# Mutating a nanobody against a plasminogen kringle

A tryptophan, accompanied by tyrosines and a pair of aspartates, marks the site of interest on this kringle domain of plasminogen from *Notamacropus eugenii*. Every structure and outcome here is predicted by computation, and none is measured.

Target sequence: DCKSGNGRNYRGTLSKTKSGITCQKWSDLSPHVPNYAPSKYPDAGLEKNYCRNPDDDVKGPWCYTTNPDIRYEYCDVPEC

Starting nanobody: QVQLQESGGGLVQPGGSLRLSCAASGFTSSINAMYWVRQAPGEGREWVSVIIWDLGLTYYADSVKGRFTIARDNVKNTLYLLMDSLKSDDTAVYYCAAARIRSRYVRPEYHWGQGTQVTVSS

The predicted pose of the binder on its target:
Amino acid sequence: DCKSGNGRNYRGTLSKTKSGITCQKWSDLSPHVPNYAPSKYPDAGLEKNYCRNPDDDVKGPWCYTTNPDIRYEYCDVPEC
Amino acid sequence: QVQLQESGGGLVQPGGSLRLSCAASGFTSSINAMYWVRQAPGEGREWVSVIIWDLGLTYYADSVKGRFTIARDNVKNTLYLLMDSLKSDDTAVYYCAAARIRSRYVRPEYHWGQGTQVTVSS
Repeated sequence: DCKSGNGRNYRGTLSKTKSGITCQKWSDLSPHVPNYAPSKYPDAGLEKNYCRNPDDDVKGPWCYTTNPDIRYEYCDVPEC
Repeated sequence: QVQLQESGGGLVQPGGSLRLSCAASGFTSSINAMYWVRQAPGEGREWVSVIIWDLGLTYYADSVKGRFTIARDNVKNTLYLLMDSLKSDDTAVYYCAAARIRSRYVRPEYHWGQGTQVTVSS
């Protein structure tokens, strides 16, 4: 359950952000309306509420958070 | 300032249909998303459906999939919600909302309408 490079291809099951907030499901509309969704990006691995990197962010995998005041946060996925 | 006005609510029997409208005016070029949210008595707000037209995204809550259709008329800046196969659980005040959804980085500012009542009762 680790990433290579930016984690663009990370498909592990980490579902909490670096500060411990549970990730929002990629298919949910609440608390945050996503601009990355499984219906639009079916090959990006946007499963359940797992940390992913659909936009190849150099800081690594992230998710929308279940905290309504924090739209997204990076996940602390260890390097392989 | 974006202003939103809902209409089309009313009383309908179970199994019936309604079409809600939401007319948007003001700085409508500042928004790229519109949505329906509903609130039943004594409950929190539930997101029903959203369209983000310049990203090509449309969502429906699981509770309404296959029964409700969201559509937008770009010329009139009017959002519609076609509601079919209505159930008593759909009884709520339905609110139109609008925002600019550009990126994951920026929390959107939401604009809200006044609401329109939908009652599904025999």

Residues are numbered sequentially along each chain, without an antibody scheme. Each trial is compared with the parent, the best design so far.

## Trial 1: valine in place of Ile101, aspartate in place of Arg107

Together, these CDR3 mutations are slightly favored by the calculation and carried forward. The starting nanobody has no reliable placement on the target. Now binder Val101 rests against target Val33, while binder Asp107 hydrogen-bonds to target His32 and forms a salt bridge with target Arg71. Reversing the charge beside that arginine may help, but neither mutation is isolated.

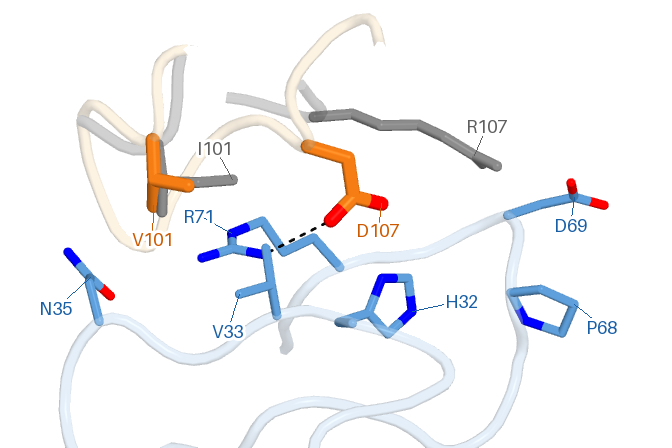
Binder Val101 and Asp107 (orange) replace isoleucine and arginine (gray) near target His32, Val33 and Arg71 (blue). Throughout, dashed lines are the polar contacts of just the one model drawn; the text counts only contacts that most of the models share.

## Trial 2: leucine in place of Tyr59

With leucine at this CDR2 position, the design is predicted to bind far better and becomes the parent. The tyrosine touches target Ser27, Leu29, Pro34 and Ala37; leucine keeps only Leu29 and Pro34. A smaller aliphatic side chain probably fits this nonpolar patch more comfortably than a broad ring.

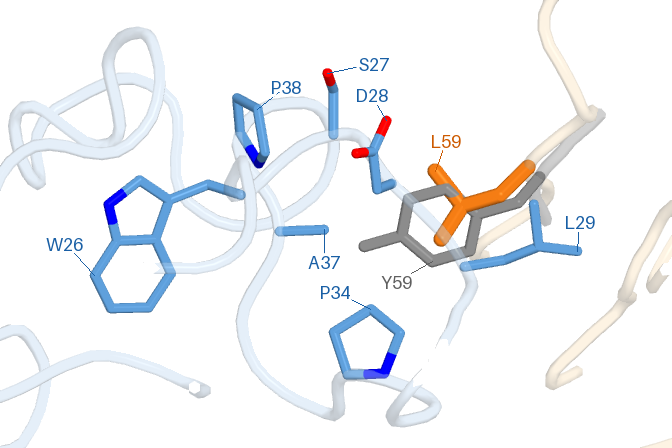
Leucine in place of binder Tyr59, with target Ser27, Leu29, Pro34 and Ala37.

## Trial 3: isoleucine in place of Leu57

Isoleucine here in CDR2 leaves the prediction essentially unchanged, so the parent stays. Leucine touches target Ala37, and its isomer also reaches target Asn35 and Lys40. The wider contact brings no evident benefit.

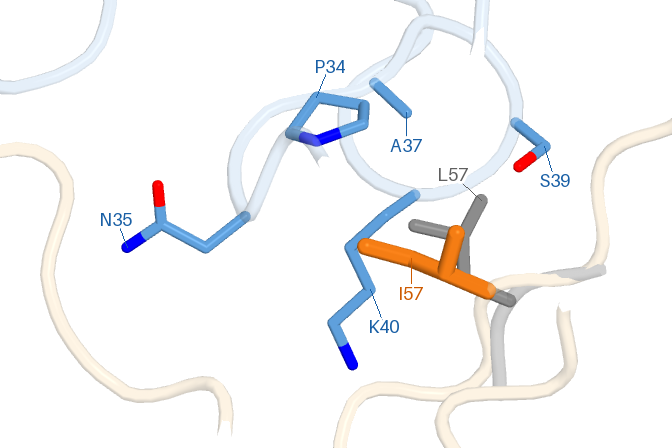
Isoleucine in place of binder Leu57, near target Asn35, Ala37 and Lys40.

## Trial 4: phenylalanine in place of Leu59, asparagine in place of Ser103

This pair is disfavored by the calculation and dropped. Phenylalanine adds target Ala37 to the leucine's contacts. In CDR3, asparagine keeps the serine's backbone hydrogen bond to target Arg71, a bond that needs no particular side chain. This trial alone cannot apportion the loss.

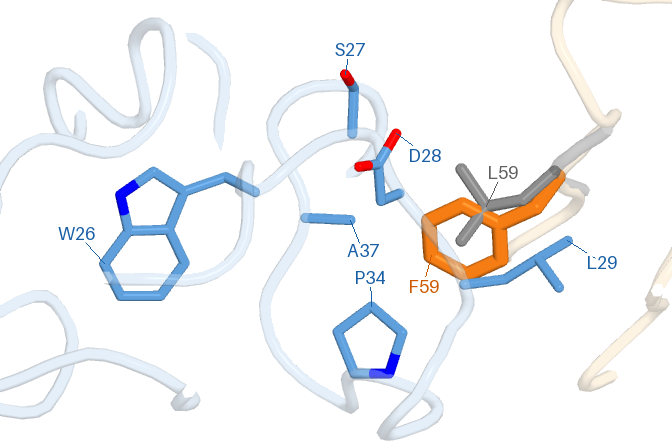
Phenylalanine in place of binder Leu59, with target Leu29, Pro34 and Ala37.

## Trial 5: phenylalanine in place of Leu59

With phenylalanine alone, the design is predicted to bind worse, so leucine stays. The ring again reaches target Ala37, while binder Val50 loses target Leu29 and binder Leu55 loses its backbone hydrogen bond to target Lys40. Both aromatics tried here trail leucine, suggesting that ring bulk matters more than the tyrosine hydroxyl.

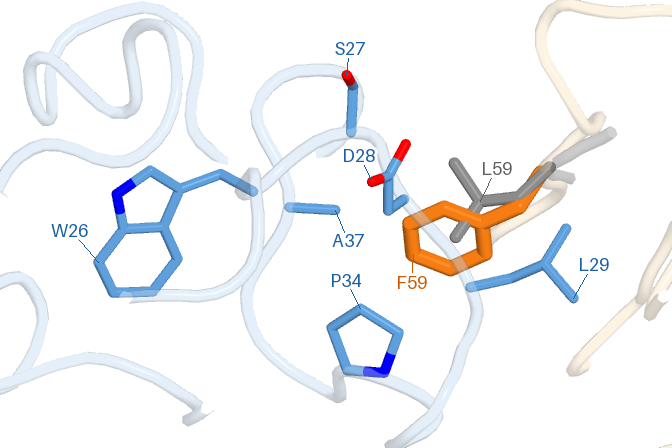
Phenylalanine in place of binder Leu59, beside target Ser27, Leu29, Pro34 and Ala37.

## Trial 6: glutamine in place of Asp107

The calculation disfavors glutamine at this CDR3 position, and it is set aside. It still touches target Arg71 and hydrogen-bonds to the backbone of target Pro68, but the salt bridge and the bond to target His32 disappear. For this neutral, polar side chain, the exchange appears to be a poor one.

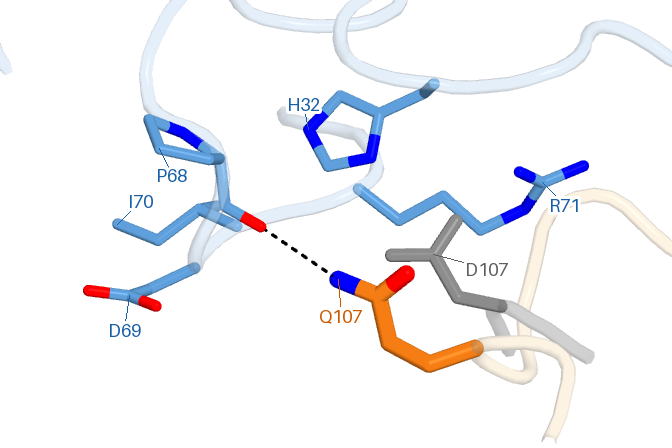
Glutamine in place of binder Asp107, near target His32, Pro68 and Arg71.

## Trial 7: phenylalanine in place of Arg104

This CDR3 mutant is predicted to bind far worse and is discarded. The parent's arginine forms salt bridges with target Asp55 and Asp57 and lies against target Trp62, Tyr64 and Tyr72. It also hydrogen-bonds to target Tyr74 and, through the backbone, to target Arg71. An aromatic pocket with an acidic edge suits a long, positively charged side chain. With phenylalanine, the nanobody cannot be placed reliably, plausibly because that charge is missing.

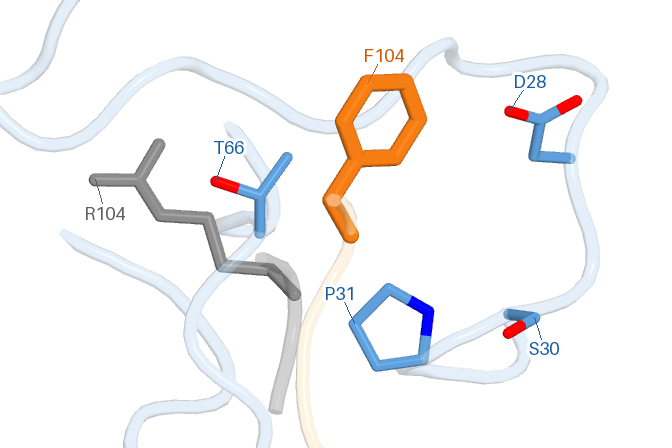
Phenylalanine in place of binder Arg104, with the parent superimposed on the new pose near target Asp28, Ser30, Pro31 and Thr66.

## Trial 8: isoleucine in place of Leu55

This CDR2 mutation makes little difference to predicted binding and is not kept. Contact with target Asn35 goes, but the backbone hydrogen bond to target Lys40 remains. The branching of the side chain seems unimportant here.

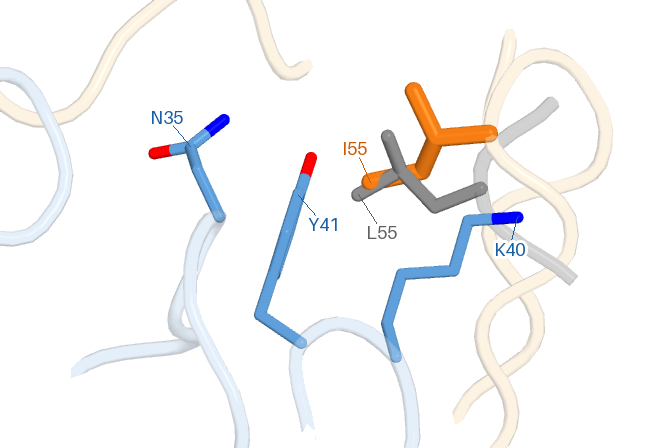
Isoleucine in place of binder Leu55, with target Asn35, Lys40 and Tyr41.

## Trial 9: leucine in place of Asp107

Leucine comes out about level with aspartate, which stays in the parent. It only grazes target His32, Pro68, Asp69 and Arg71, and makes neither of the aspartate's polar bonds. Those bonds therefore look dispensable, and their loss cannot fully explain the glutamine result. New contacts elsewhere may compensate, including those of binder Trp47 and Val50 with target Val33.

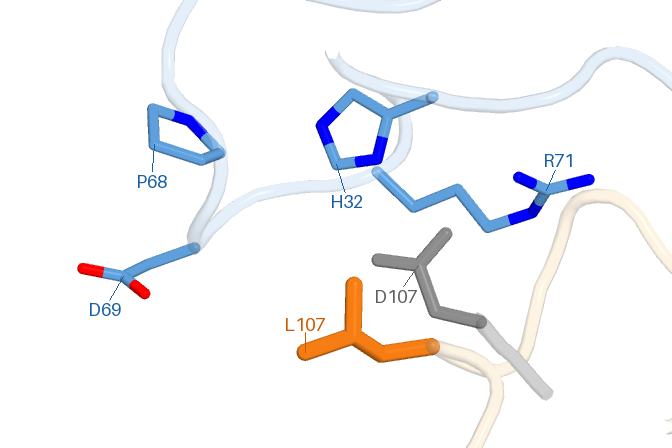
Leucine in place of binder Asp107, near target His32, Pro68, Asp69 and Arg71.

## Trial 10: isoleucine in place of Val50, tyrosine in place of Leu55

The double CDR2 mutant is predicted to bind worse and goes no further. Isoleucine keeps target Leu29 and adds Val33. Tyrosine trades the backbone bond to target Lys40 for hydrogen bonds to the target backbone at Pro34 and Asn35. Meanwhile, binder framework residue Trp47 loses target Leu29 and Ser30. The larger side chains may shift neighbouring packing, though either mutation could be responsible.

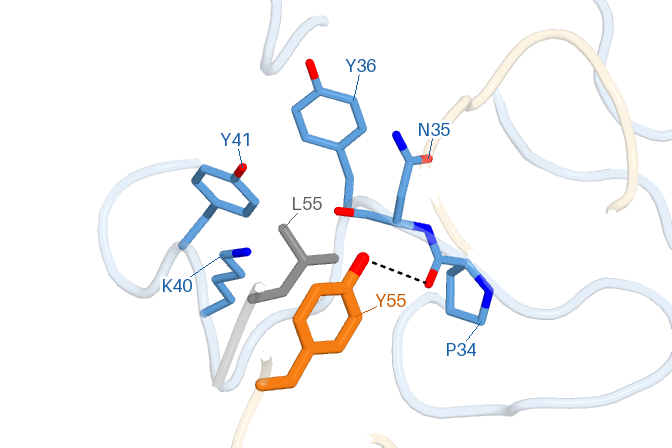
Tyrosine in place of binder Leu55, beside target Pro34, Asn35 and Lys40.

## Trial 11: valine in place of Arg104

Valine is strongly disfavored by the calculation, and arginine stays. The short side chain touches target Asn35, Tyr36, Trp62 and Tyr64, and the backbone bond to target Arg71 survives. The salt bridges and the bond to target Tyr74 do not. Taken with phenylalanine, this suggests that nonpolar contact cannot replace arginine's charge and reach.

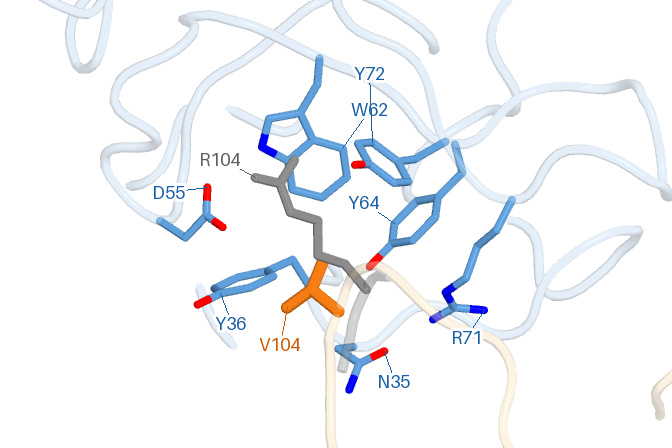
Valine in place of binder Arg104, with target Asp55, Trp62, Tyr64 and Tyr72.

## Trial 12: methionine in place of Tyr35

With methionine in CDR1, the nanobody is predicted to bind better and becomes the parent. The tyrosine touches target Val33, whereas methionine has no lasting contact with the target. Binder Val50 gains contact with that valine as binder Pro108 loses it, and binder Arg102 gains a backbone hydrogen bond to target Asn35. The benefit is presumably indirect, perhaps because removing the ring lets nearby loops settle.

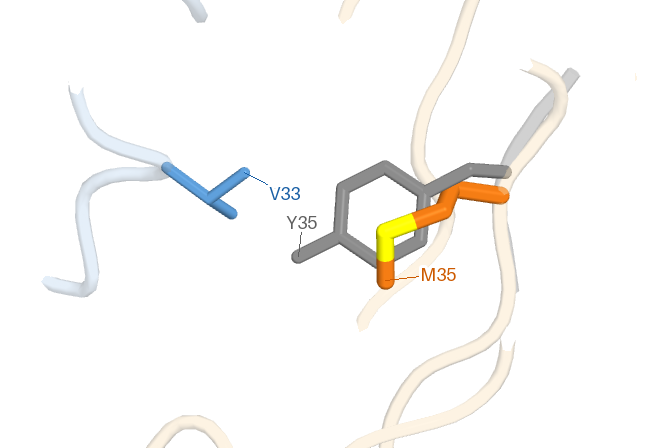
Methionine in place of binder Tyr35, near target Val33.

## Trial 13: tryptophan in place of Asp107

Tryptophan is disfavored relative to the new parent and is dropped. It spreads over target His32, Asp69, Ile70 and Arg71 without the aspartate's polar bonds. Binder Arg104 also loses contact with target Tyr36 and its backbone bond to target Arg71. Since leucine is tolerated here, the ring's size is a likelier cause than the missing charge.

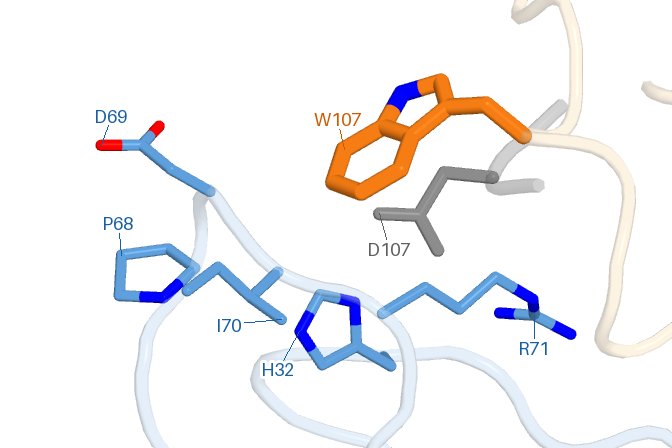
Tryptophan in place of binder Asp107, with target His32, Asp69, Ile70 and Arg71.

## Trial 14: threonine in place of Val106

This CDR3 mutant is predicted to bind far worse, so valine stays. The valine merely brushes target Arg71, yet with threonine, similar in shape but polar, the nanobody has no dependable placement. The contacts do not explain this; an effect on loop shape is one possibility.

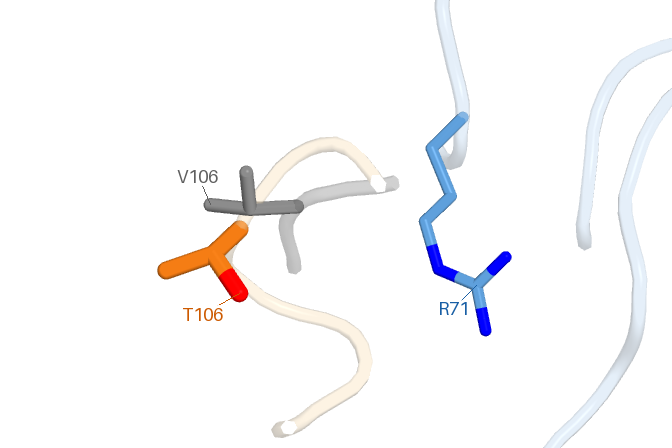
Threonine in place of binder Val106, shown with target Arg71.

## Trial 15: tyrosine in place of Leu57

The calculation disfavors this CDR2 tyrosine, and the parent stands. In this parent, leucine lies against target Asn35, Ala37 and Lys40. Tyrosine gives up Asn35 and hydrogen-bonds to the backbone of target Pro34, while binder Val50 loses target Leu29. Given that isoleucine is tolerated, the position appears to prefer a compact aliphatic side chain.

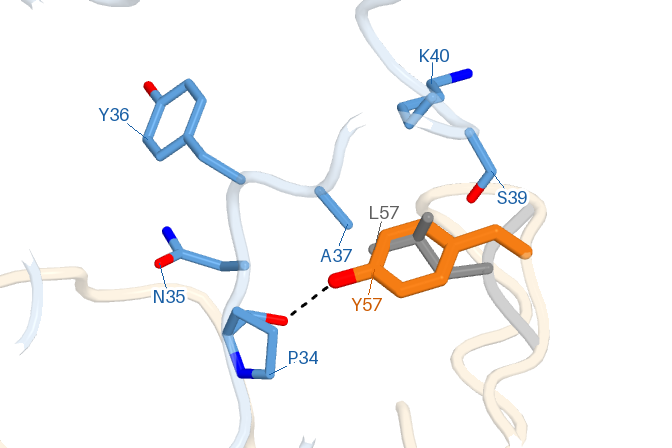
Tyrosine in place of binder Leu57, near target Pro34, Asn35, Ala37 and Lys40.

## The resulting design

The best design comes from trial 12 and carries Met35, Leu59, Val101 and Asp107. It is predicted to bind far better than the start, although confidence in its modelled interface is only moderate.

Final sequence: QVQLQESGGGLVQPGGSLRLSCAASGFTSSINAMMWVRQAPGEGREWVSVIIWDLGLTLYADSVKGRFTIARDNVKNTLYLLMDSLKSDDTAVYYCAAARVRSRYVDPEYHWGQGTQVTVSS

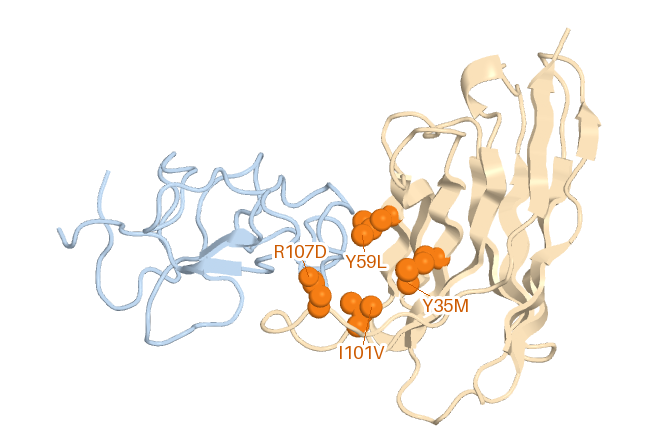
The final complex, with the target pale blue, the binder pale orange and the mutated side chains as orange spheres.

## What this target wants

Above all, the predictions favor arginine at binder position 104, lying against target Trp62 and its neighbouring tyrosines and pairing with target Asp55 and Asp57. Backbone hydrogen bonds from binder positions 102 to 104 also tie CDR3 to target Asn35 and Arg71.

Along the target stretch from Leu29 to Lys40, they favor modest aliphatic side chains on the binder: leucine at 59, leucine or isoleucine at 55 and 57, and methionine over tyrosine at 35. Binder Trp47, Val50 and Val101 cover target Val33, though none is tested alone. At binder position 107, aspartate complements target His32 and Arg71, but leucine does about as well.

On the binder, the predictions argue against nonpolar replacements at 104, aromatic rings at 57 or 59, glutamine or tryptophan at 107, and threonine at 106, however little that position touches the target.